# Nanobody variants against a Leptospira metal-sulfur cluster biosynthetic enzyme

The target was a metal-sulfur cluster biosynthetic enzyme from Leptospira.

Target sequence: MDLFNPKERQIYEELKHVIEPKIKMSVIDLGLVYNIKVEKYSAKIEITLPSLASPFGEYLQEEIRNRILLISGIKIVQTQVVWFPRWNFDLMAGENSKNKLGIYY

Starting nanobody, numbered sequentially along the chain: QVQLVESGGGLVQAGGSLRLSCAASRRGERVFAIAWFRQAPGKEREFVAKINLLDDGTTYGDSVKGRFTISRDNAEYLVYLQMDSLKPEDTAVYYCAALVTLYPSTDPKDFDYWGQGTQVTVSS

The predicted pose of the binder on its target:
Amino acid sequence: MDLFNPKERQIYEELKHVIEPKIKMSVIDLGLVYNIKVEKYSAKIEITLPSLASPFGEYLQEEIRNRILLISGIKIVQTQVVWFPRWNFDLMAGENSKNKLGIYY
Amino acid sequence: QVQLVESGGGLVQAGGSLRLSCAASRRGERVFAIAWFRQAPGKEREFVAKINLLDDGTTYGDSVKGRFTISRDNAEYLVYLQMDSLKPEDTAVYYCAALVTLYPSTDPKDFDYWGQGTQVTVSS
């Protein structure tokens, strides 16, 4: 039984390289990626931002689209910023991200 | 639609070990994580362990860290909870649950699908 699409795993690995510019950690490590869905040639990526005031939403969406469009078999990439559930650093960022922020912020 | 079936519960002496299994099946849903929760009589459900199915990353509740191990088989059909050094305080109904989004959560309210539970009883 297959619990996920292999393209979704490949997208997840690519997103580890998309860096949130202020915090300088990946969107995966920060827990900012809320969903990945692939149907045929189309990928939909839902992300959130650390705050409503973040200026990097368009940058992150463009970086995601550019990287995911390079994946063989993907022709359409849709990105969306979502705000629910509210992002919470203590619950959603990985332990490495928490330790690094505690040292440098 | 996600169906989850737990097995492997039973009676065990303190200090013993037990292995729980969660058999997961889906139709039309993406499952990104499987977690174990437990509920002792008169208490609220407590997070036990979670495995991220995309990168095999694991998270443990503080009360079980170092004693319990969550894993999955190579075919990704089953998720296991190996419970070592069991204590009477571990007595509970154990539930597996599925998360269909990538945001990390240990709150039961965020899990969309649940099994029926399996009883674990640890005697003194």

All structures, and every gain, loss or neutral effect described here, were computed rather than measured.

## 1. D110L

The CDR3 mutation D110L greatly increased predicted affinity. The aspartate had made no lasting target contact, whereas leucine lay against the target's helical residues L91 and M92, a nonpolar surface that probably suited it better. The pose also shifted: binder A24 and R26 left target L3, and binder R30 reached target F4 and the I36 backbone. This variant became the running best.

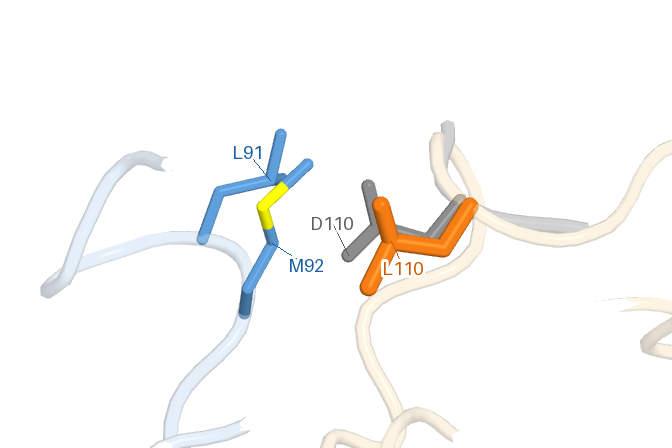
D110L near target L91 and M92, with the old binder overlaid on the new pose (old side chain gray, new orange, target residues blue). Here and below, any dashes link polar atoms that lie close in one sampled model; the discussion ignores those that don't recur across predictions.

## 2. F32Y and N52R

Together, F32Y in CDR1 and N52R in CDR2 left predicted binding essentially unchanged. Tyrosine retained the contact with target F4 and added hydrogen bonds to target N35 and the I36 backbone. Arginine preserved the hydrogen bond to target Y12 but brought positive charge near target K16, which lost its salt bridge with binder D55. These effects may have cancelled, and neither mutation was kept.

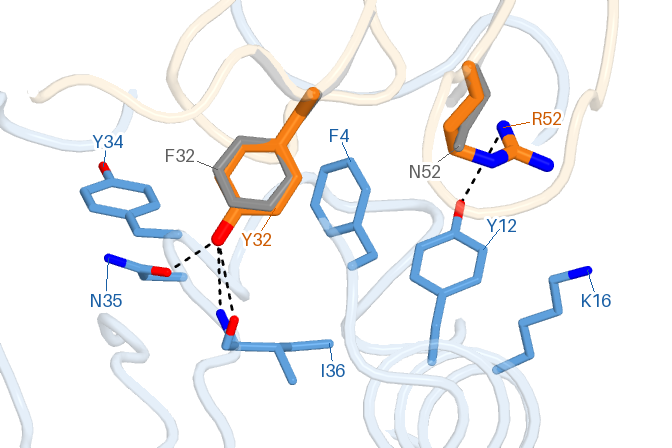
F32Y and N52R with target F4, Y12, K16, N35 and I36.

## 3. P104W

Predicted affinity decreased with P104W in CDR3. In the running best, proline nestled among the target's D29, G31, A93 and G94. Tryptophan gained a backbone hydrogen bond with target M92 but retained only A93 and G94 of the original four, suggesting that its large ring fitted poorly. It was discarded.

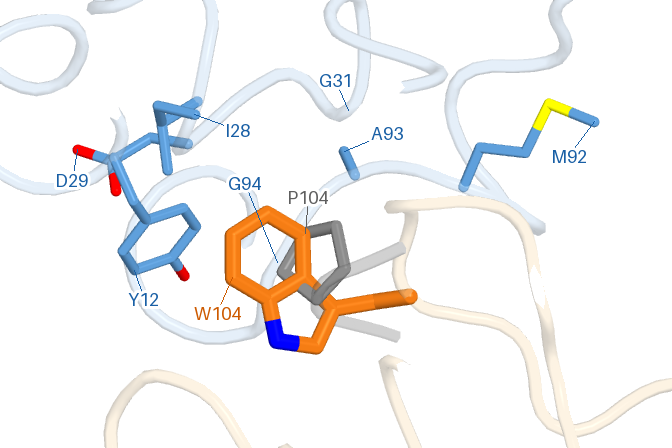
P104W beside target D29, G31, M92, A93 and G94.

## 4. F32Y and L53F

Combining F32Y with the CDR2 mutation L53F improved predicted binding. The tyrosine hydroxyl again allowed hydrogen bonds to target N35 and the I36 backbone. L53 had offered only a backbone hydrogen bond to target R9; phenylalanine kept this and added nonpolar contact with target L3 and F4. Binder D56 also formed a salt bridge with R9. Either mutation could have contributed, and both joined D110L in the running best.

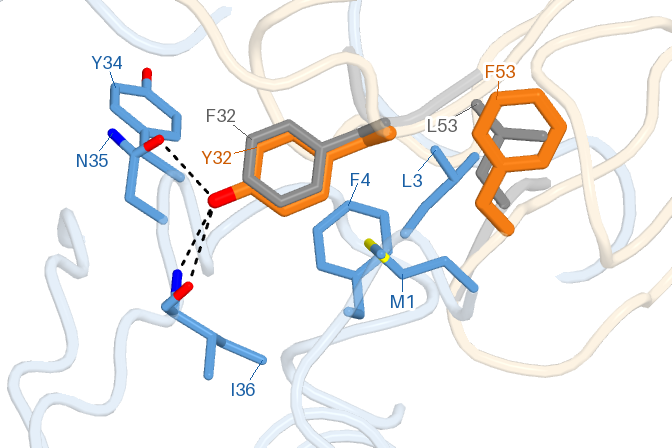
L53F and F32Y with target L3, F4, N35 and I36.

## 5. N52R and P104D

The pair N52R and P104D was predicted to be severely damaging and was rejected. Arginine again bonded to target Y12 while approaching the like-charged K16. Aspartate kept only target G94 of proline's four partners, and binder S105 and K109 lost contact with target M92 and L91, respectively. The CDR3 contact patch appeared to loosen, although either mutation could have been responsible for the decline.

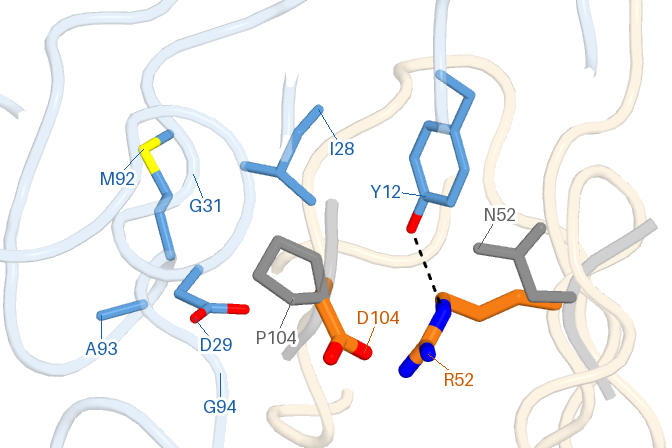
P104D and N52R with target Y12, D29, G31, A93 and G94.

## 6. P104D and D107S

Predicted binding fell sharply when P104D was paired with another CDR3 mutation, D107S. D104 again touched only target G94, and the shorter serine scarcely reached target L91, against which D107 had rested. Binder S105 also left target M92. The recurring losses cast suspicion on P104D, and the running best stood.

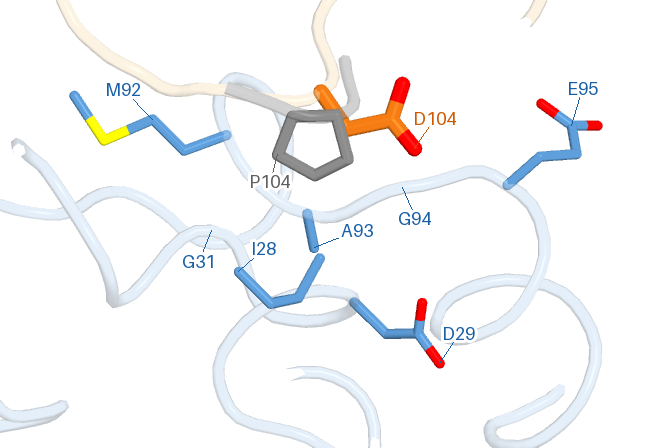
P104D near target D29, G31, M92, A93 and G94.

## 7. P104D and K109E

P104D with K109E, also in CDR3, greatly reduced predicted binding. Aspartate was once more confined to target G94. K109 had leaned on target L91, presumably through its long aliphatic stem, whereas glutamate only grazed it. The cost of this charge reversal could not be separated from that of P104D, and neither was retained.

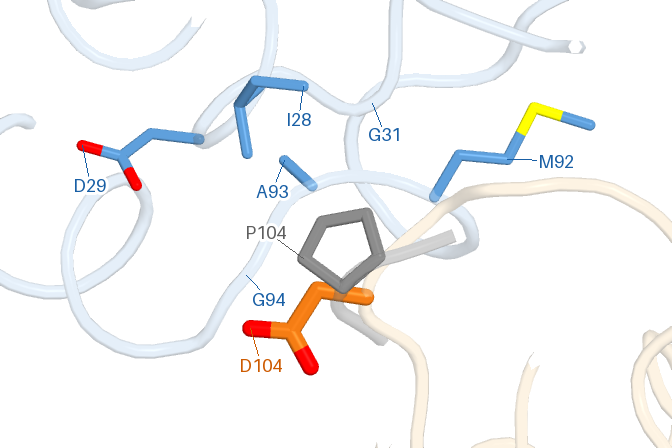
P104D alongside target I28, D29, G31, A93 and G94.

## 8. N52R and D107S

A variant carrying N52R and D107S decreased predicted affinity. Arginine maintained asparagine's hydrogen bond to target Y12 but sat near target K16, while serine gave up most of the contact with target L91. Charge repulsion, weaker packing or both could explain the result. The pair was dropped.

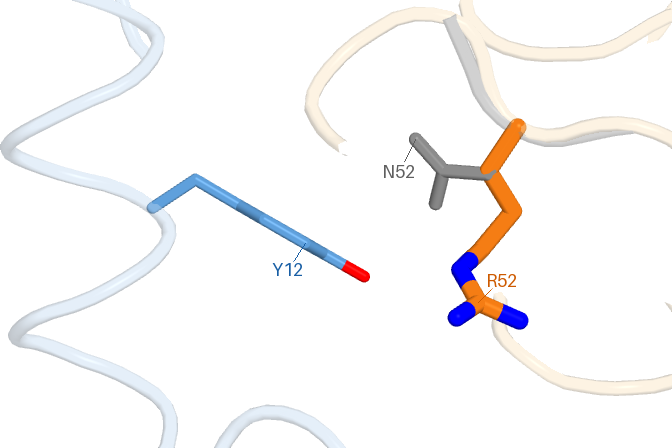
N52R next to target Y12.

## 9. T101G and P104D

The CDR3 mutations T101G and P104D were together predicted to be highly damaging. Removing the threonine side chain nearly abolished its contact with Y34 on a target strand. D104 formed a backbone hydrogen bond with target M92 but again lost D29, G31 and A93. This resembled the earlier P104D variants, and the running best was unchanged.

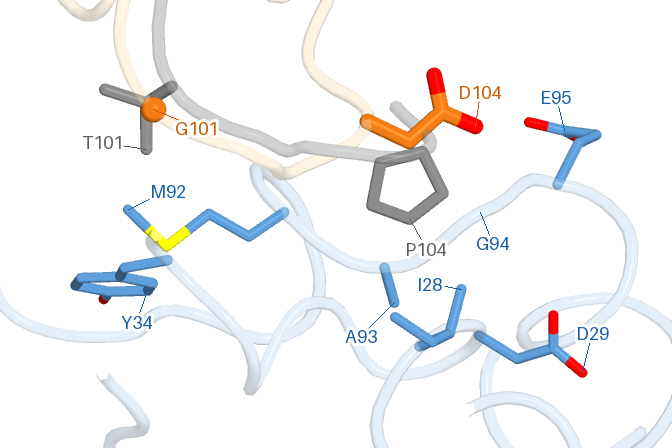
P104D and T101G with target D29, Y34, M92, A93 and G94.

## 10. L54I

L54I in CDR2 reduced predicted binding despite being conservative. Leucine had contacted target F4, E8, R9 and Y12; isoleucine kept all but E8, along with the backbone hydrogen bond to R9. Hydrogen bonds from binder Y32 to target I36 and from binder N52 to target Y12 also disappeared. Branching nearer the backbone may have disturbed a close fit against the target helix, and leucine stayed.

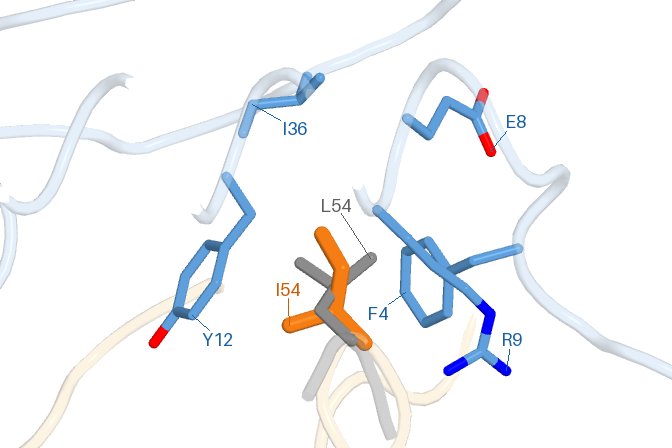
L54I among target F4, E8, R9 and Y12.

## 11. L54D and D55F

Predicted affinity dropped steeply with the CDR2 pair L54D and D55F, which was rejected. The variant could not be placed reliably on the target, so its contacts offered no explanation. Plausibly, it suffered from putting a charge where leucine had met target F4 and Y12, from removing the salt bridge between D55 and target K16, or from both.

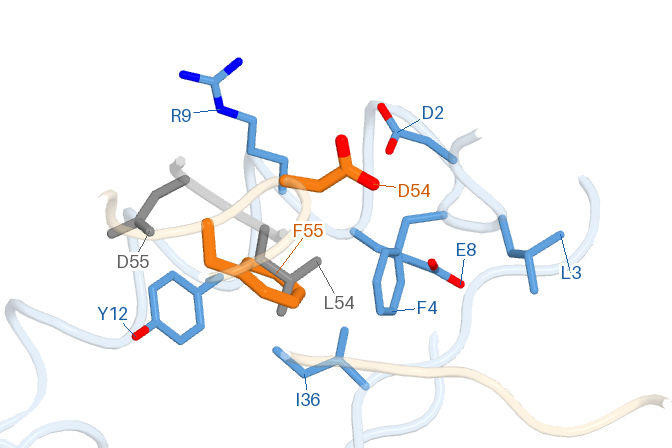
L54D and D55F with target F4, E8, R9 and Y12.

## 12. L102Y and P104I

Introducing L102Y and P104I into CDR3 greatly decreased predicted affinity. L102 had touched target Y12, V33, Y34 and I36 and shared a backbone hydrogen bond with Y34. Tyrosine lost that bond, along with Y12 and V33, and instead reached target F4, N35 and the I36 backbone. Binder Y32 lost both its hydrogen bonds, perhaps through crowding. Isoleucine gained target I28 but lost G31 and A93. Neither mutation was adopted.

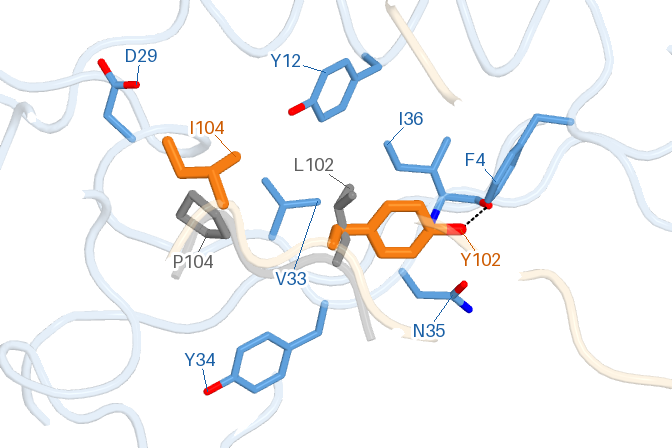
L102Y and P104I with target F4, Y12, D29, V33, Y34, N35 and I36.

## 13. T101G

Alone, T101G was predicted to be tolerated, though it did not displace the running best. Contact with target Y34 largely vanished, as did the salt bridge between binder D56 and target R9. Both therefore seemed dispensable, implicating P104D in the large loss of variant 9.

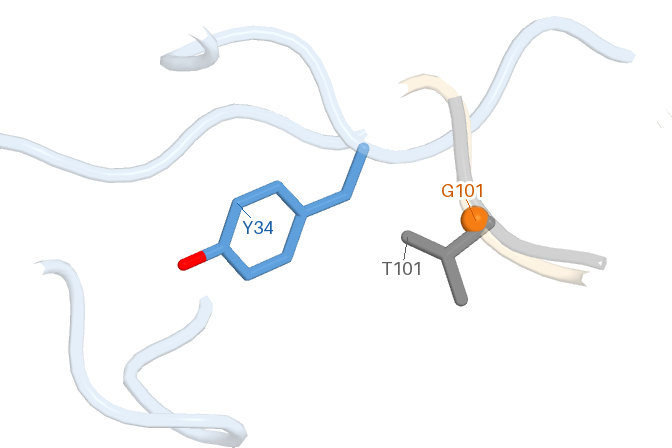
T101G beside target Y34.

## 14. D55E and D107H

Predicted binding was about the same with D55E and D107H. Glutamate preserved the salt bridge with target K16, remained near the like-charged E13 and added a hydrogen bond to target Y12. Histidine took over the contact with target L91. Both seemed adequate substitutes, even though binder F53 left target L3, but neither was carried forward.

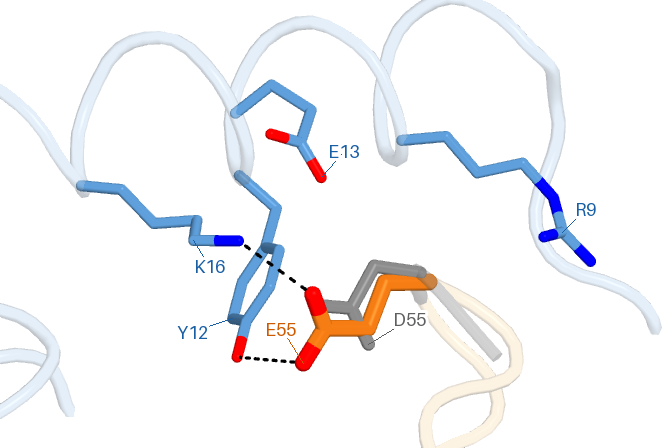
D55E near target R9, Y12, E13 and K16.

## 15. N52R and V100T

N52R combined with V100T in CDR3 lowered predicted affinity and was set aside. This time arginine lost the hydrogen bond to target Y12 and hardly met that residue. Valine had only brushed target N35, and threonine made no persistent contact. N52R had thus appeared in no improved variant, although it was never tested alone.

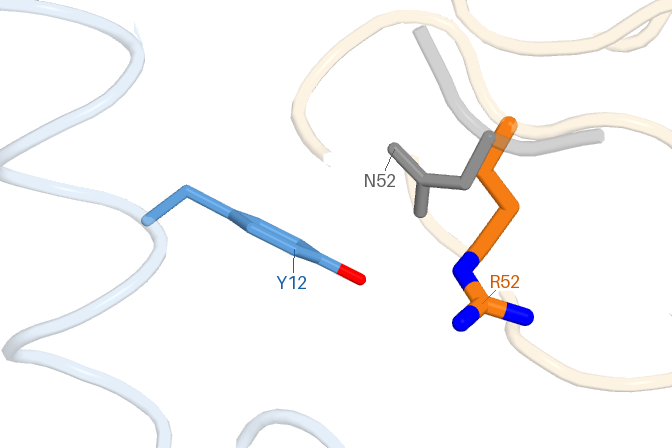
N52R with target Y12.

## 16. P104D

By itself, P104D greatly reduced predicted binding. Aspartate contacted target G94 and bonded to its backbone, but lost proline's other packing and approached the negative charge of target D29. Binder S105 and K109 again left target M92 and L91. This rejected mutation was sufficient for a loss like those in variants 5, 6, 7 and 9. Since repulsion from D29 appeared only here, the loss of proline's fit and rigidity was the likelier common cause.

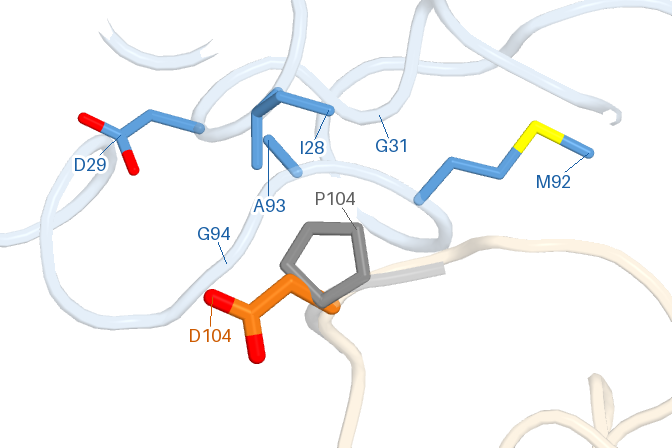
P104D among target D29, G31, M92, A93 and G94.

## 17. Y103G and P104S

The CDR3 pair Y103G and P104S was predicted to be strongly damaging and was not kept. Glycine lost the tyrosine's contacts with target Y34 and M92, while serine only skimmed target I28, M92, A93 and G94. Removing two adjacent rings probably cost both packing and loop stiffness, though their separate shares were unresolved.

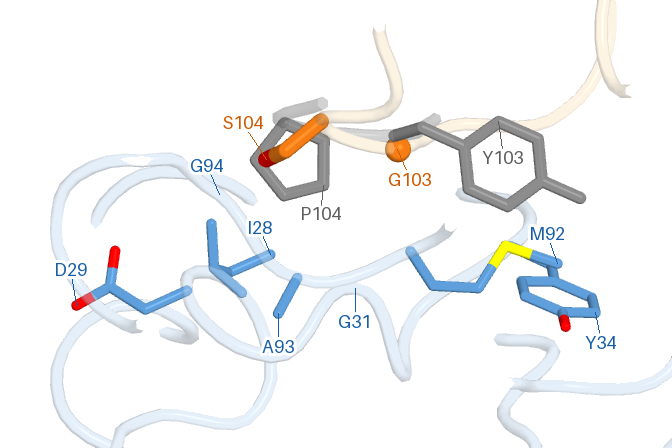
P104S and Y103G with target I28, Y34, M92, A93 and G94.

## The final design and the target's preferences

The best design overall was variant 4, carrying F32Y, L53F and D110L. It had a confidently modelled interface and much higher predicted affinity than the starting nanobody.

Final sequence: QVQLVESGGGLVQAGGSLRLSCAASRRGERVYAIAWFRQAPGKEREFVAKINFLDDGTTYGDSVKGRFTISRDNAEYLVYLQMDSLKPEDTAVYYCAALVTLYPSTDPKLFDYWGQGTQVTVSS

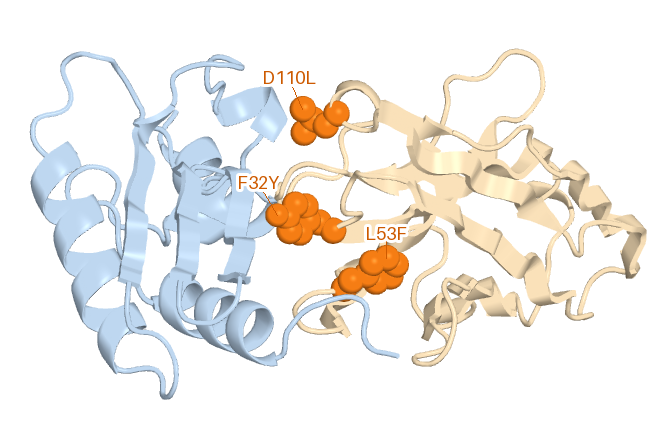
The final complex, with the target pale blue, the binder pale orange and side chains that differ from the start as orange spheres.

The predictions favored a nonpolar side chain at binder position 110, where leucine covered target L91 and M92, and the compact proline at 104, between target D29, G31, A93 and G94. They also supported retaining L102 and Y103 against the target's Y34 region, although these were only changed together with P104.

Across CDR1 and CDR2, the predictions favored leucine at 54 against target F4, E8, R9 and Y12. The aromatic pair Y32 and F53 was advantageous in combination, covering target F4 and L3 and hydrogen bonding to N35 and I36. Asparagine at 52 suited target Y12, and either acidic residue at 55 could pair with target K16. Glycine at 101 and histidine at 107 appeared tolerable.

The predictions argued against replacing P104, above all with aspartate, and against even isoleucine at 54. More tentatively, they disfavored a charge at 54, a bulkier residue at 102, removal of the ring at 103, and a positive charge at 52 near target K16.